Client: My target is a PEP-utilizing family enzyme from Actinomycetes: MPDKPIATGVACSKGIATGPVRLVRGVADFAAVRPGDVIVCRTTDPSWTVLFGLAAAVVTETGGILCHAAIVAREYGIPAVVAAEGAMAALENHRTVSVDGTRGRVYAALGFDGKA

My starting design is a 78-residue minibinder: GKMEELEEEIDEMVEEVESMPRMDRETVRTMRRVRRGFREIRELLEDDDESEPFKALQELIRNLMRDVREEMRELRRQ

The predicted pose of the binder on its target:
Amino acid sequence: MPDKPIATGVACSKGIATGPVRLVRGVADFAAVRPGDVIVCRTTDPSWTVLFGLAAAVVTETGGILCHAAIVAREYGIPAVVAAEGAMAALENHRTVSVDGTRGRVYAALGFDGKA
Amino acid sequence: GKMEELEEEIDEMVEEVESMPRMDRETVRTMRRVRRGFREIRELLEDDDESEPFKALQELIRNLMRDVREEMRELRRQ
């Protein structure tokens, strides 16, 4: 492997995107999501589809290539990695990450504060 | 009900941003995706205005639309 990813999972929607980490644990976190965020969550259900419209990329801890998150990500053309067990813990201390949905990997990005 | 009203607000904003040639293309794409996603969720939730998912989505979408209105206002100043 040429790189050392901070999370790995199932490649389910191709492409590479970089953005601020947005942990979403449930509906209480929905309002904090901003356009361009990388949404990181344990699982999703259909009610979360609107969030994907804002996302630069999606990372989930559960699911598979035919799960709802994977299907929607492919429809919207955004990179996604699902079944990335432990991803919420792995990513919570990173301000910005790069999601490689083609290879199923997430990498740290040297980012500046999103406001600066 | 409230979901129908929100969908109408989203539809109007999509039409407005689509009519502005200088609008950021990512903003237009985001609004189109939000419209599509909300239409799907509205069908799923069968207009249950009191559900927690709807209340949370309403807040998210209104925050987004407030930001888009600010972007439109900035373009008009230029």
């Amino acid at each position: 492997m040429p790189d050392k990813p901070i999370a790995t999972g199932v490649a389910c929607s191709k492409g590479i995107a970089t953005g601020p980490v947005r942990l979403v644990r449930g509906v209480a976190d929905f309002a904090a999501v901003r356009p361009g965020d990388v949404i990181v969550c344990r699982t999703t259900d259909p009610s979360w589809t609107v969030l994907f419209g804002l996302a630069a990329a999606v990372v989930t801890e559960t699911g598979g290539i035919l799960c709802h998150a994977a299907i929607v990500a492919r429809e919207y053309g955004i990179p996604a990695v699902v079944a990335a067990e432990g991803a919420m813990a792995a990513l919570e201390n990173h301000r910005t990450v790069s999601v490689d949905g083609t290879r199923g990997r997430v990498y740290a990005a040297l980012g500046f504060d999103g406001k600066a | 009900g409230k979901m129908e009203e929100l969908e109408e607000e989203i539809d109007e904003m999509v039409e407005e941003v689509e009519s502005m040639p200088r609008m950021d293309r990512e903003t237009v794409r985001t609004m189109r995706r939000v419209r599509r996603g909300f239409r799907e969720i509205r069908e799923l939730l069968e207009d249950d205005d009191e559900s927690e998912p709807f209340k949370a989505l309403q807040e998210l979408i209104r925050n987004l639309m407030r930001d888009v209105r600010e972007e439109m206002r900035e373009l008009r100043r230029q």

Where do they meet?

Consultant: The binder's second and third helices cover a largely nonpolar patch that includes target Val27, Phe30, Ala31, Pro46, Val50 and Leu54, with Glu75 and Tyr76 along one edge. All structures and binding effects here come from computation, not measurement.

Client: The first candidate changes binder glutamate 40 to tyrosine and isoleucine 41 to valine. The glutamate sits near target Glu75, and the isoleucine rests on target Ser47.

Consultant: The modelled interface improves greatly, making this the incumbent, the design that subsequent candidates build on and are compared with. Tyr40 lies against target Pro46 and Thr49, while Val41 keeps the serine contact. Trading charge repulsion for ring packing probably helps, though neither substitution is tested alone.

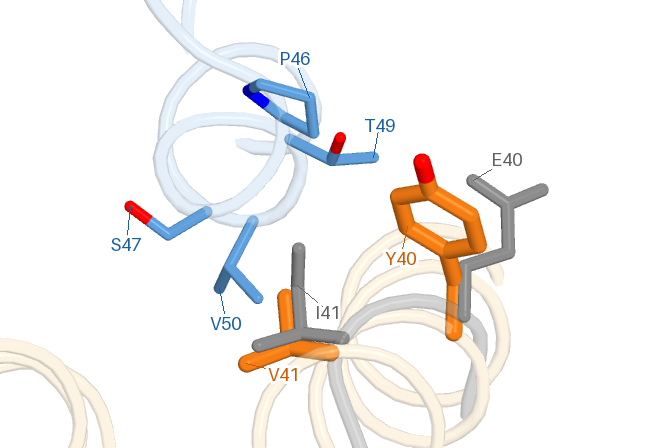
Glutamate 40 to tyrosine and isoleucine 41 to valine beside target Pro46, Ser47 and Thr49, with old side chains gray, new ones orange and target residues blue. Throughout, dashed lines are the polar contacts of just the one model drawn; only those that persist from model to model count as bonds in the text.

Client: What about arginine 33 to phenylalanine, glycine 37 to alanine and valine 41 to histidine? The arginine meets target Gly53 and Tyr76, hydrogen-bonding to the latter's backbone. The glycine grazes target Thr49, Val50 and Tyr76; the valine touches Ser47.

Consultant: The modelled interface deteriorates sharply, and no reliable placement emerges. Phenylalanine cannot supply arginine's side-chain hydrogen bond, which is one possible cause.

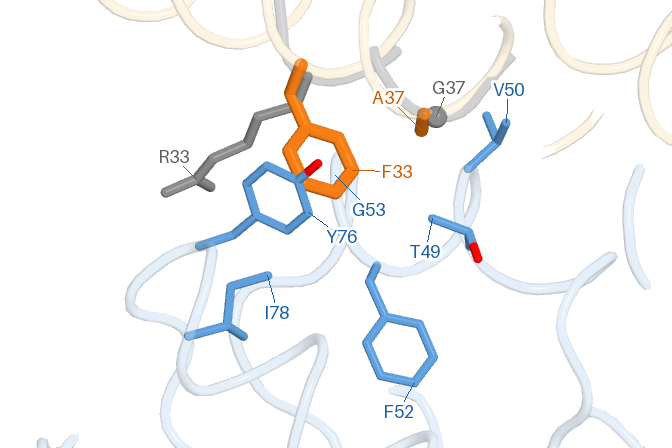
Arginine 33 to phenylalanine and glycine 37 to alanine, near target Val50, Gly53 and Tyr76.

Client: Take arginine 33 to tryptophan, tyrosine 40 to methionine and leucine 57 to phenylalanine. On the target, the originals touch Gly53 and Tyr76, Pro46 and Thr49, and Phe30 and Val50, respectively.

Consultant: Again there is a large deterioration, with the binder's position uncertain. Disturbing these separate contact areas together may be too much, but the blame cannot be divided.

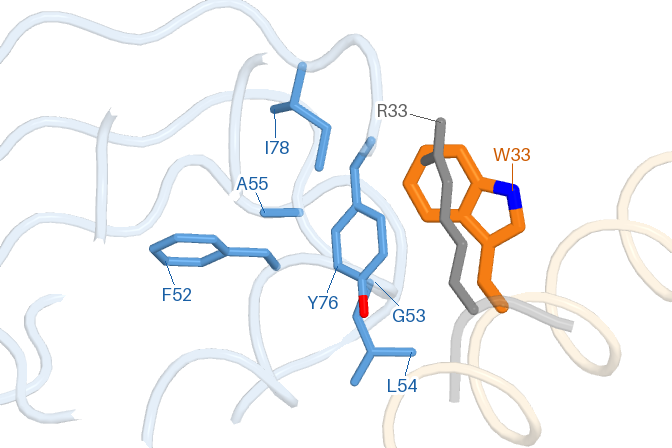
Arginine 33 to tryptophan, near target Gly53, Leu54 and Tyr76.

Client: And valine 34 to alanine with tyrosine 40 to methionine? The valine leans on target Val50, the tyrosine on target Pro46 and Thr49.

Consultant: The modelled interface deteriorates markedly. Ala34 has no lasting contact and Met40 only brushes target Thr49, although binder Leu60 gains target Leu51. Both replacements appear to cover less of the surface.

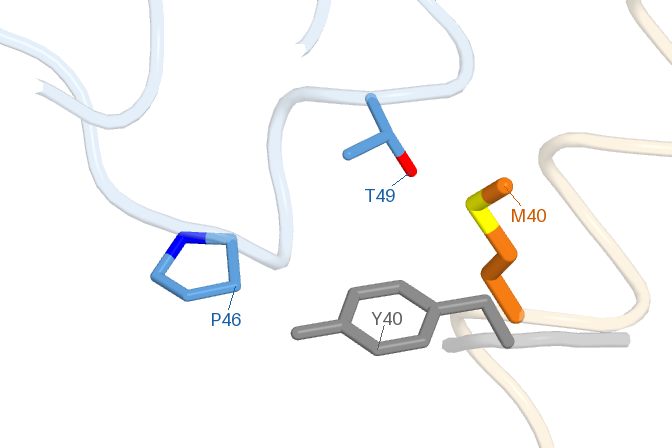
Tyrosine 40 to methionine, beside target Pro46 and Thr49.

Client: Next are proline 53 to glutamine, isoleucine 61 to asparagine and leucine 64 to tyrosine. The proline skims target Val27 and Ser47, the isoleucine presses on target Val50, and the leucine grazes target Pro35.

Consultant: The deterioration is large. Gln53 meets target Val27 and Tyr64 meets target Pro35 and Leu54, but Asn61 scarcely reaches target Val50, and binder Val34 and Glu52 lose their contacts. Thinner nonpolar cover over Val50 plausibly outweighs the gains.

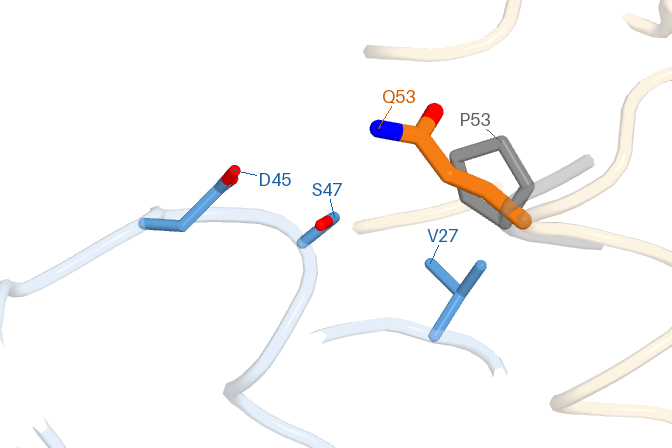
Proline 53 to glutamine, near target Val27, Asp45 and Ser47.

Client: How about arginine 36 to lysine, glycine 37 to arginine and glutamate 59 to aspartate? Arg36 forms a salt bridge with target Glu75, Gly37 skims target Thr49, Val50 and Tyr76, and Glu59 touches target Ala31.

Consultant: The modelled interface deteriorates. Lys36 and Arg37 both pair with target Glu75, and Arg37 hydrogen-bonds to target Thr49 while contacting Val50, Val72 and Tyr76. Despite these and other gains, binder Val34, Tyr40 and Glu52 lose packing, and Asp59 hardly reaches target Ala31. Accommodating the long arginine may displace its neighbours.

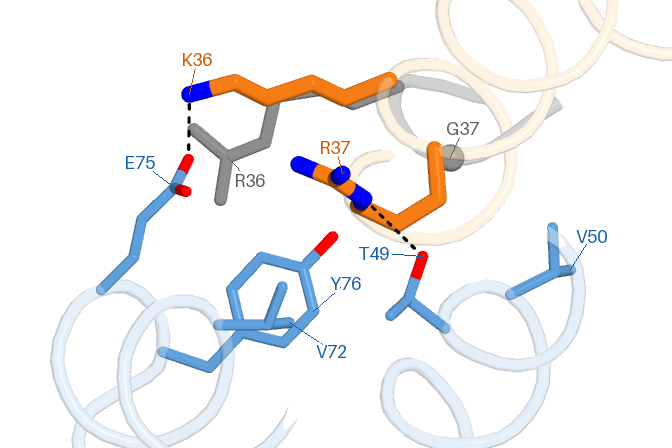
Glycine 37 to arginine and arginine 36 to lysine, near target Thr49, Glu75 and Tyr76.

Client: Consider alanine 56 to valine, isoleucine 61 to threonine and leucine 64 to tyrosine. On the target, the alanine meets Val27 and Phe30, the isoleucine meets Val50, and the leucine brushes Pro35.

Consultant: A steep deterioration follows, without a dependable binding arrangement. Valine may crowd a tight spot, and threonine offers target Val50 less nonpolar surface.

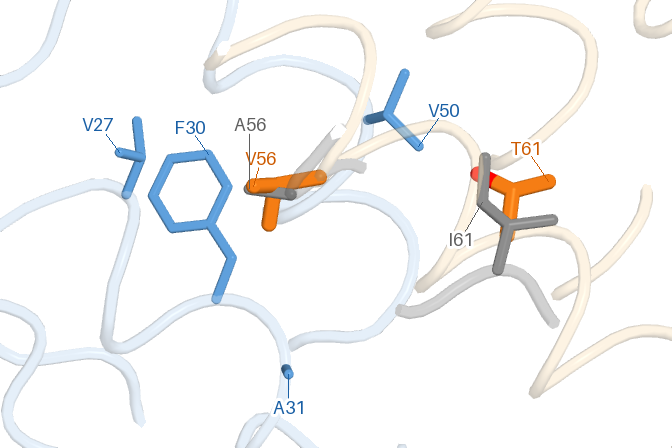
Alanine 56 to valine and isoleucine 61 to threonine, near target Val27, Phe30 and Val50.

Client: What of tyrosine 40 to glutamate, valine 41 to phenylalanine and glutamate 59 to lysine? Their current target partners are Pro46 and Thr49, Ser47, and Ala31, respectively.

Consultant: The modelled interface deteriorates. Phe41 and Lys59 keep those partners, but Glu40 again faces the negative charge of target Glu75, and binder Glu52 loses target Val27. This supports the idea that tyrosine contributes to the earlier gain.

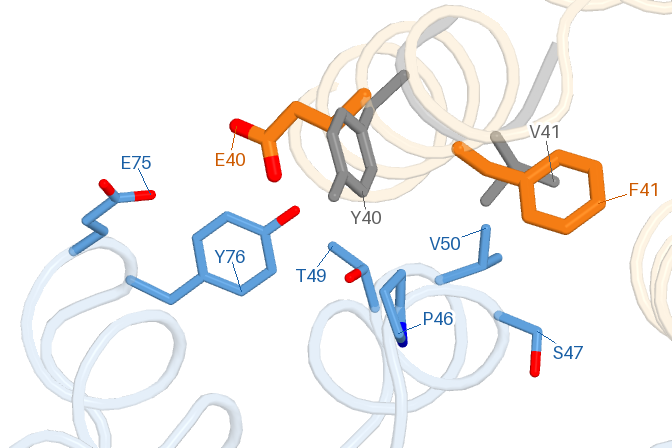
Tyrosine 40 to glutamate and valine 41 to phenylalanine, near target Pro46, Ser47 and Glu75.

Client: Suppose we change arginine 33 to leucine, glycine 37 to lysine and isoleucine 61 to leucine. The arginine bonds to target Tyr76, the glycine lightly touches that same residue, and the isoleucine covers target Val50.

Consultant: The modelled interface deteriorates severely, leaving no trustworthy pose to inspect. A missing hydrogen bond at 33 and crowding at 37 are both plausible.

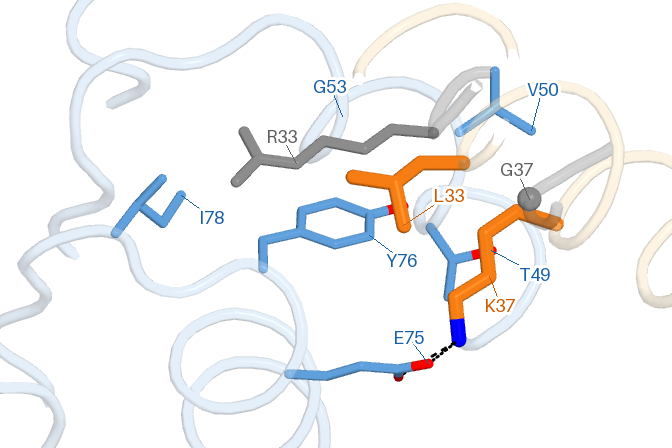
Glycine 37 to lysine and arginine 33 to leucine, near target Thr49, Gly53 and Tyr76.

Client: And arginine 33 to valine, phenylalanine 38 to threonine and leucine 60 to serine? Arg33 holds target Gly53 and Tyr76, Phe38 grazes target Val50, and Leu60 nestles against target Phe30, Ala31 and Val33.

Consultant: This brings a large deterioration and an unresolved placement. Each side chain shrinks, and a small polar serine seems poorly suited to the leucine's hydrophobic surroundings.

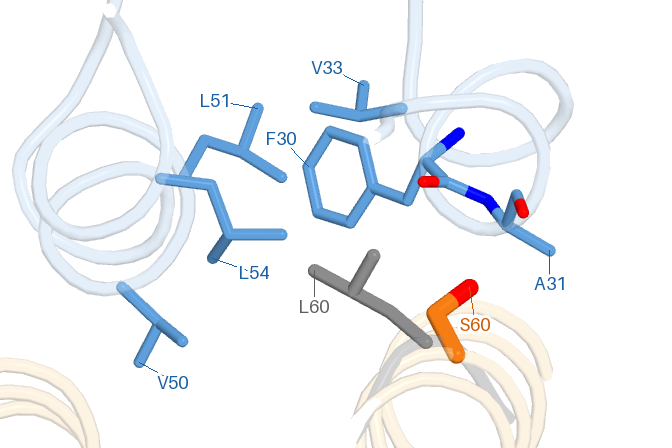
Leucine 60 to serine, overlaid on the earlier design's pose, near target Phe30, Ala31 and Val33.

Client: Another candidate has phenylalanine 38 to leucine, alanine 56 to leucine and glutamate 59 to leucine. Phe38 skims target Val50, Ala56 sits against target Val27 and Phe30, and Glu59 meets target Ala31.

Consultant: The modelled interface deteriorates greatly, with no clear docking position. As with valine, extra bulk at 56 is a suspect, though the accompanying substitutions could matter too.

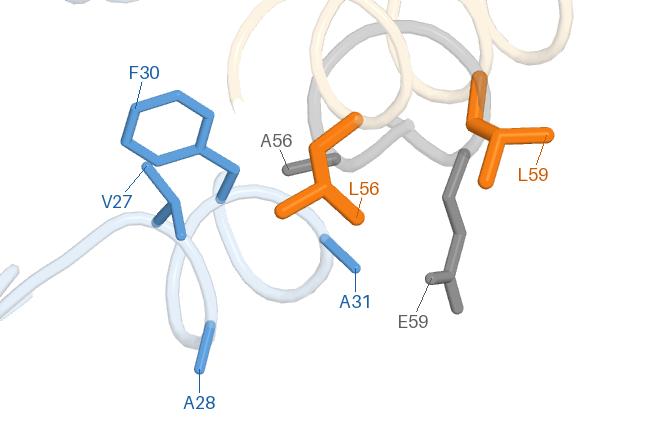
Alanine 56 to leucine and glutamate 59 to leucine, near target Val27, Phe30 and Ala31.

Client: What happens with glycine 37 to tyrosine, tyrosine 40 to threonine and asparagine 63 to valine? Gly37 brushes target Thr49, Val50 and Tyr76, Tyr40 covers target Pro46 and Thr49, and Asn63 just reaches target Ala31.

Consultant: It deteriorates heavily, and the prediction cannot place the binder reliably. A ring may not fit at 37, while threonine probably cannot replace the one at 40.

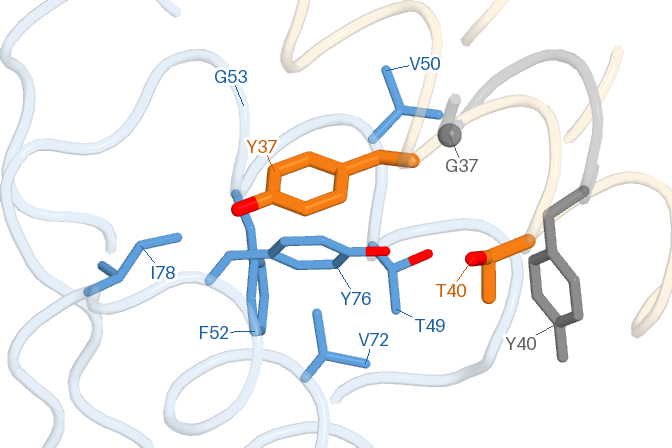
Glycine 37 to tyrosine and tyrosine 40 to threonine, near target Thr49, Val50 and Tyr76.

Client: How do alanine 56 to glycine and glutamate 59 to alanine fare? The original alanine touches target Val27 and Phe30, the glutamate target Ala31.

Consultant: The modelled interface is essentially unchanged, so the incumbent stays. Both new residues make only faint contact. Binder Leu60 trades target Ala31 for Leu51, and binder Asn63 hydrogen-bonds to the Ala31 backbone. Either the old side chains contribute little or these adjustments compensate.

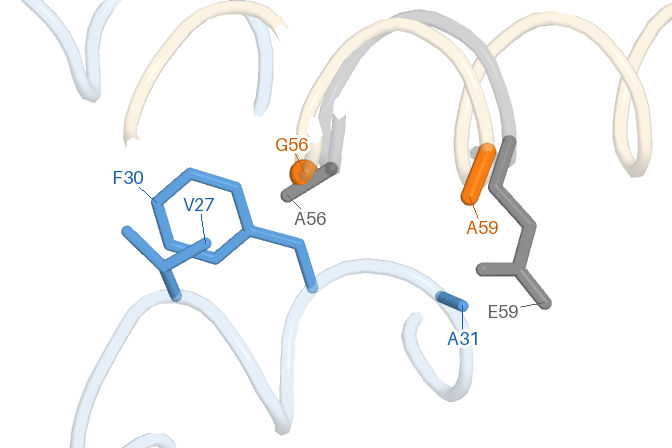
Alanine 56 to glycine and glutamate 59 to alanine, near target Val27, Phe30 and Ala31.

Client: Now take threonine 30 to tryptophan, arginine 36 to histidine and leucine 60 to isoleucine. Thr30 touches target Leu54, Arg36 pairs with target Glu75, and Leu60 spans target Phe30, Ala31 and Val33.

Consultant: The modelled interface deteriorates sharply. Trp30 adds target Pro35 and His36 hydrogen-bonds to target Tyr76, but the salt bridge disappears, Ile60 retains only target Phe30, and binder Glu59 loses target Ala31. The lost charge pair and leucine's fit likely matter more than the additions.

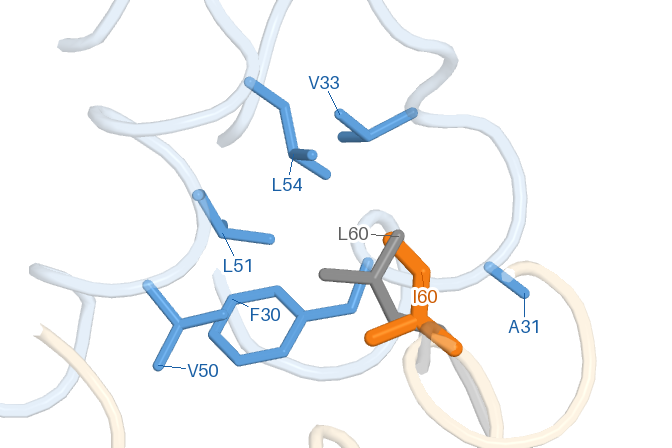
Leucine 60 to isoleucine, near target Phe30, Ala31 and Val33.

Client: What about glutamate 26 to leucine, glycine 37 to alanine and alanine 56 to glycine? Glu26 has no stable target contact, Gly37 grazes target Thr49, Val50 and Tyr76, and Ala56 meets target Val27 and Phe30.

Consultant: The modelled interface improves, and all three substitutions enter the incumbent. Ala37 settles against target Thr49 and Val50, Leu26 makes no consistent contact, and Gly56 touches only lightly. Binder Asn63 gains the backbone bond to target Ala31 as binder Leu60 leaves that residue. The new methyl at 37 plausibly fills a small gap, although its effect is not isolated. If so, the earlier setback with Ala37 reflects its companions at 33 and 41.

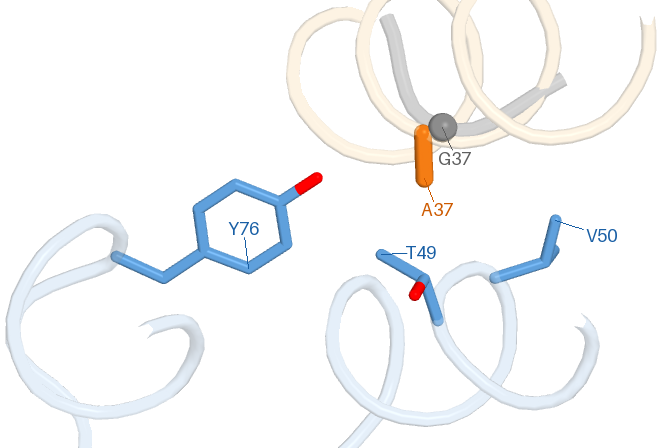
Glycine 37 to alanine, beside target Thr49, Val50 and Tyr76.

Client: And arginine 33 to aspartate with glutamate 59 to tyrosine? The arginine still engages target Gly53 and Tyr76, the glutamate target Ala31.

Consultant: The deterioration is large, with no credible placement. Aspartate is short and cannot donate a hydrogen bond to a backbone carbonyl, making it the likelier cause.

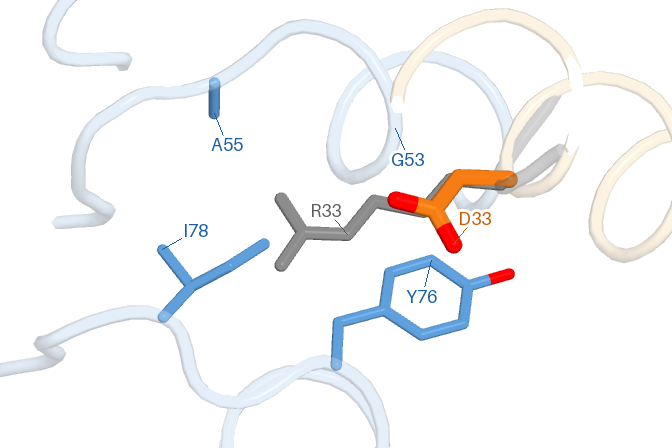
Arginine 33 to aspartate, overlaid on the earlier design's pose, near target Gly53 and Tyr76.

Client: Consider aspartate 24 to alanine, glutamate 59 to proline and leucine 75 to isoleucine. Glu59 touches target Ala31; binder Asp24, in a loop, and Leu75, in the third helix, have no regular target partner.

Consultant: The modelled interface improves, giving a new incumbent. Pro59 still touches target Ala31, and the other two remain without partners. The contacts do not explain the gain, and proline usually strains a helix.

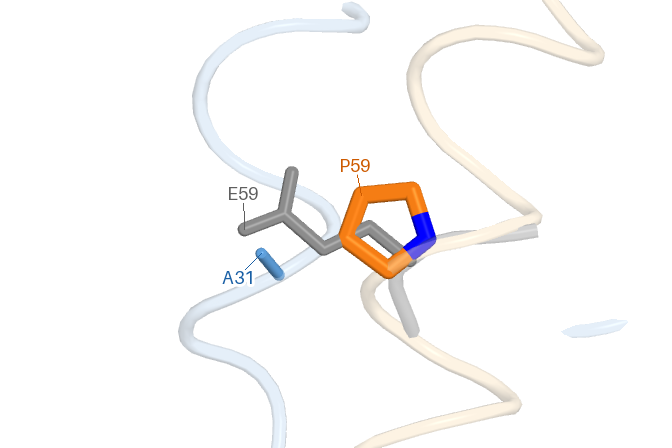
Glutamate 59 to proline, beside target Ala31.

Client: Which design comes out best overall?

Consultant: That one, carrying Ala24, Leu26, Ala37, Tyr40, Val41, Gly56, Pro59 and Ile75. Its interface is confidently modelled and greatly improved over the start. Its sequence is: GKMEELEEEIDEMVEEVESMPRMARLTVRTMRRVRRAFRYVRELLEDDDESEPFKGLQPLIRNLMRDVREEMREIRRQ

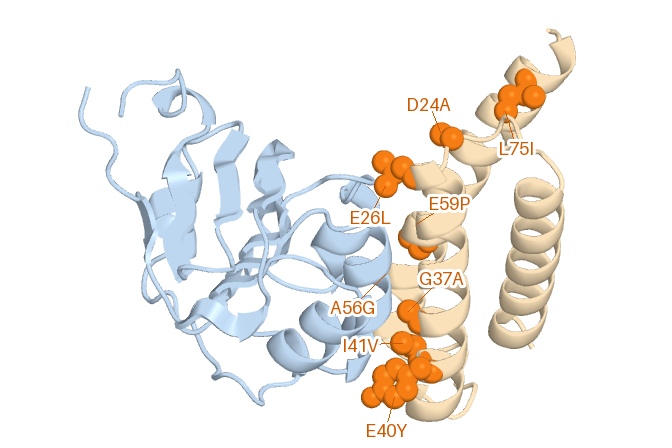
The final complex, with the target pale blue, the binder pale orange and side chains that differ from the start as orange spheres.

Client: So what does this target want from a binder?

Consultant: On the binder's second helix, the predictions favor arginine at 33 to reach the target Tyr76 backbone, and arginine at 36 to pair with target Glu75. They also favor a small alanine at 37 and a tyrosine at 40 over target Pro46 and Thr49. Binder Val34, Leu57 and Ile61 keep target Val50 under nonpolar cover, while Leu60 fits against target Phe30 and Val33. Position 56 fares best as glycine or alanine, and 59 appears more permissive.

The predictions disfavor replacing Arg33, adding bulk at 37 or 56, putting negative charge at 40, or making 60 or 61 polar. Because the substitutions come in groups, these preferences are inferences. Extra contacts alone do not promise better predicted binding when the existing packing is lost to make them.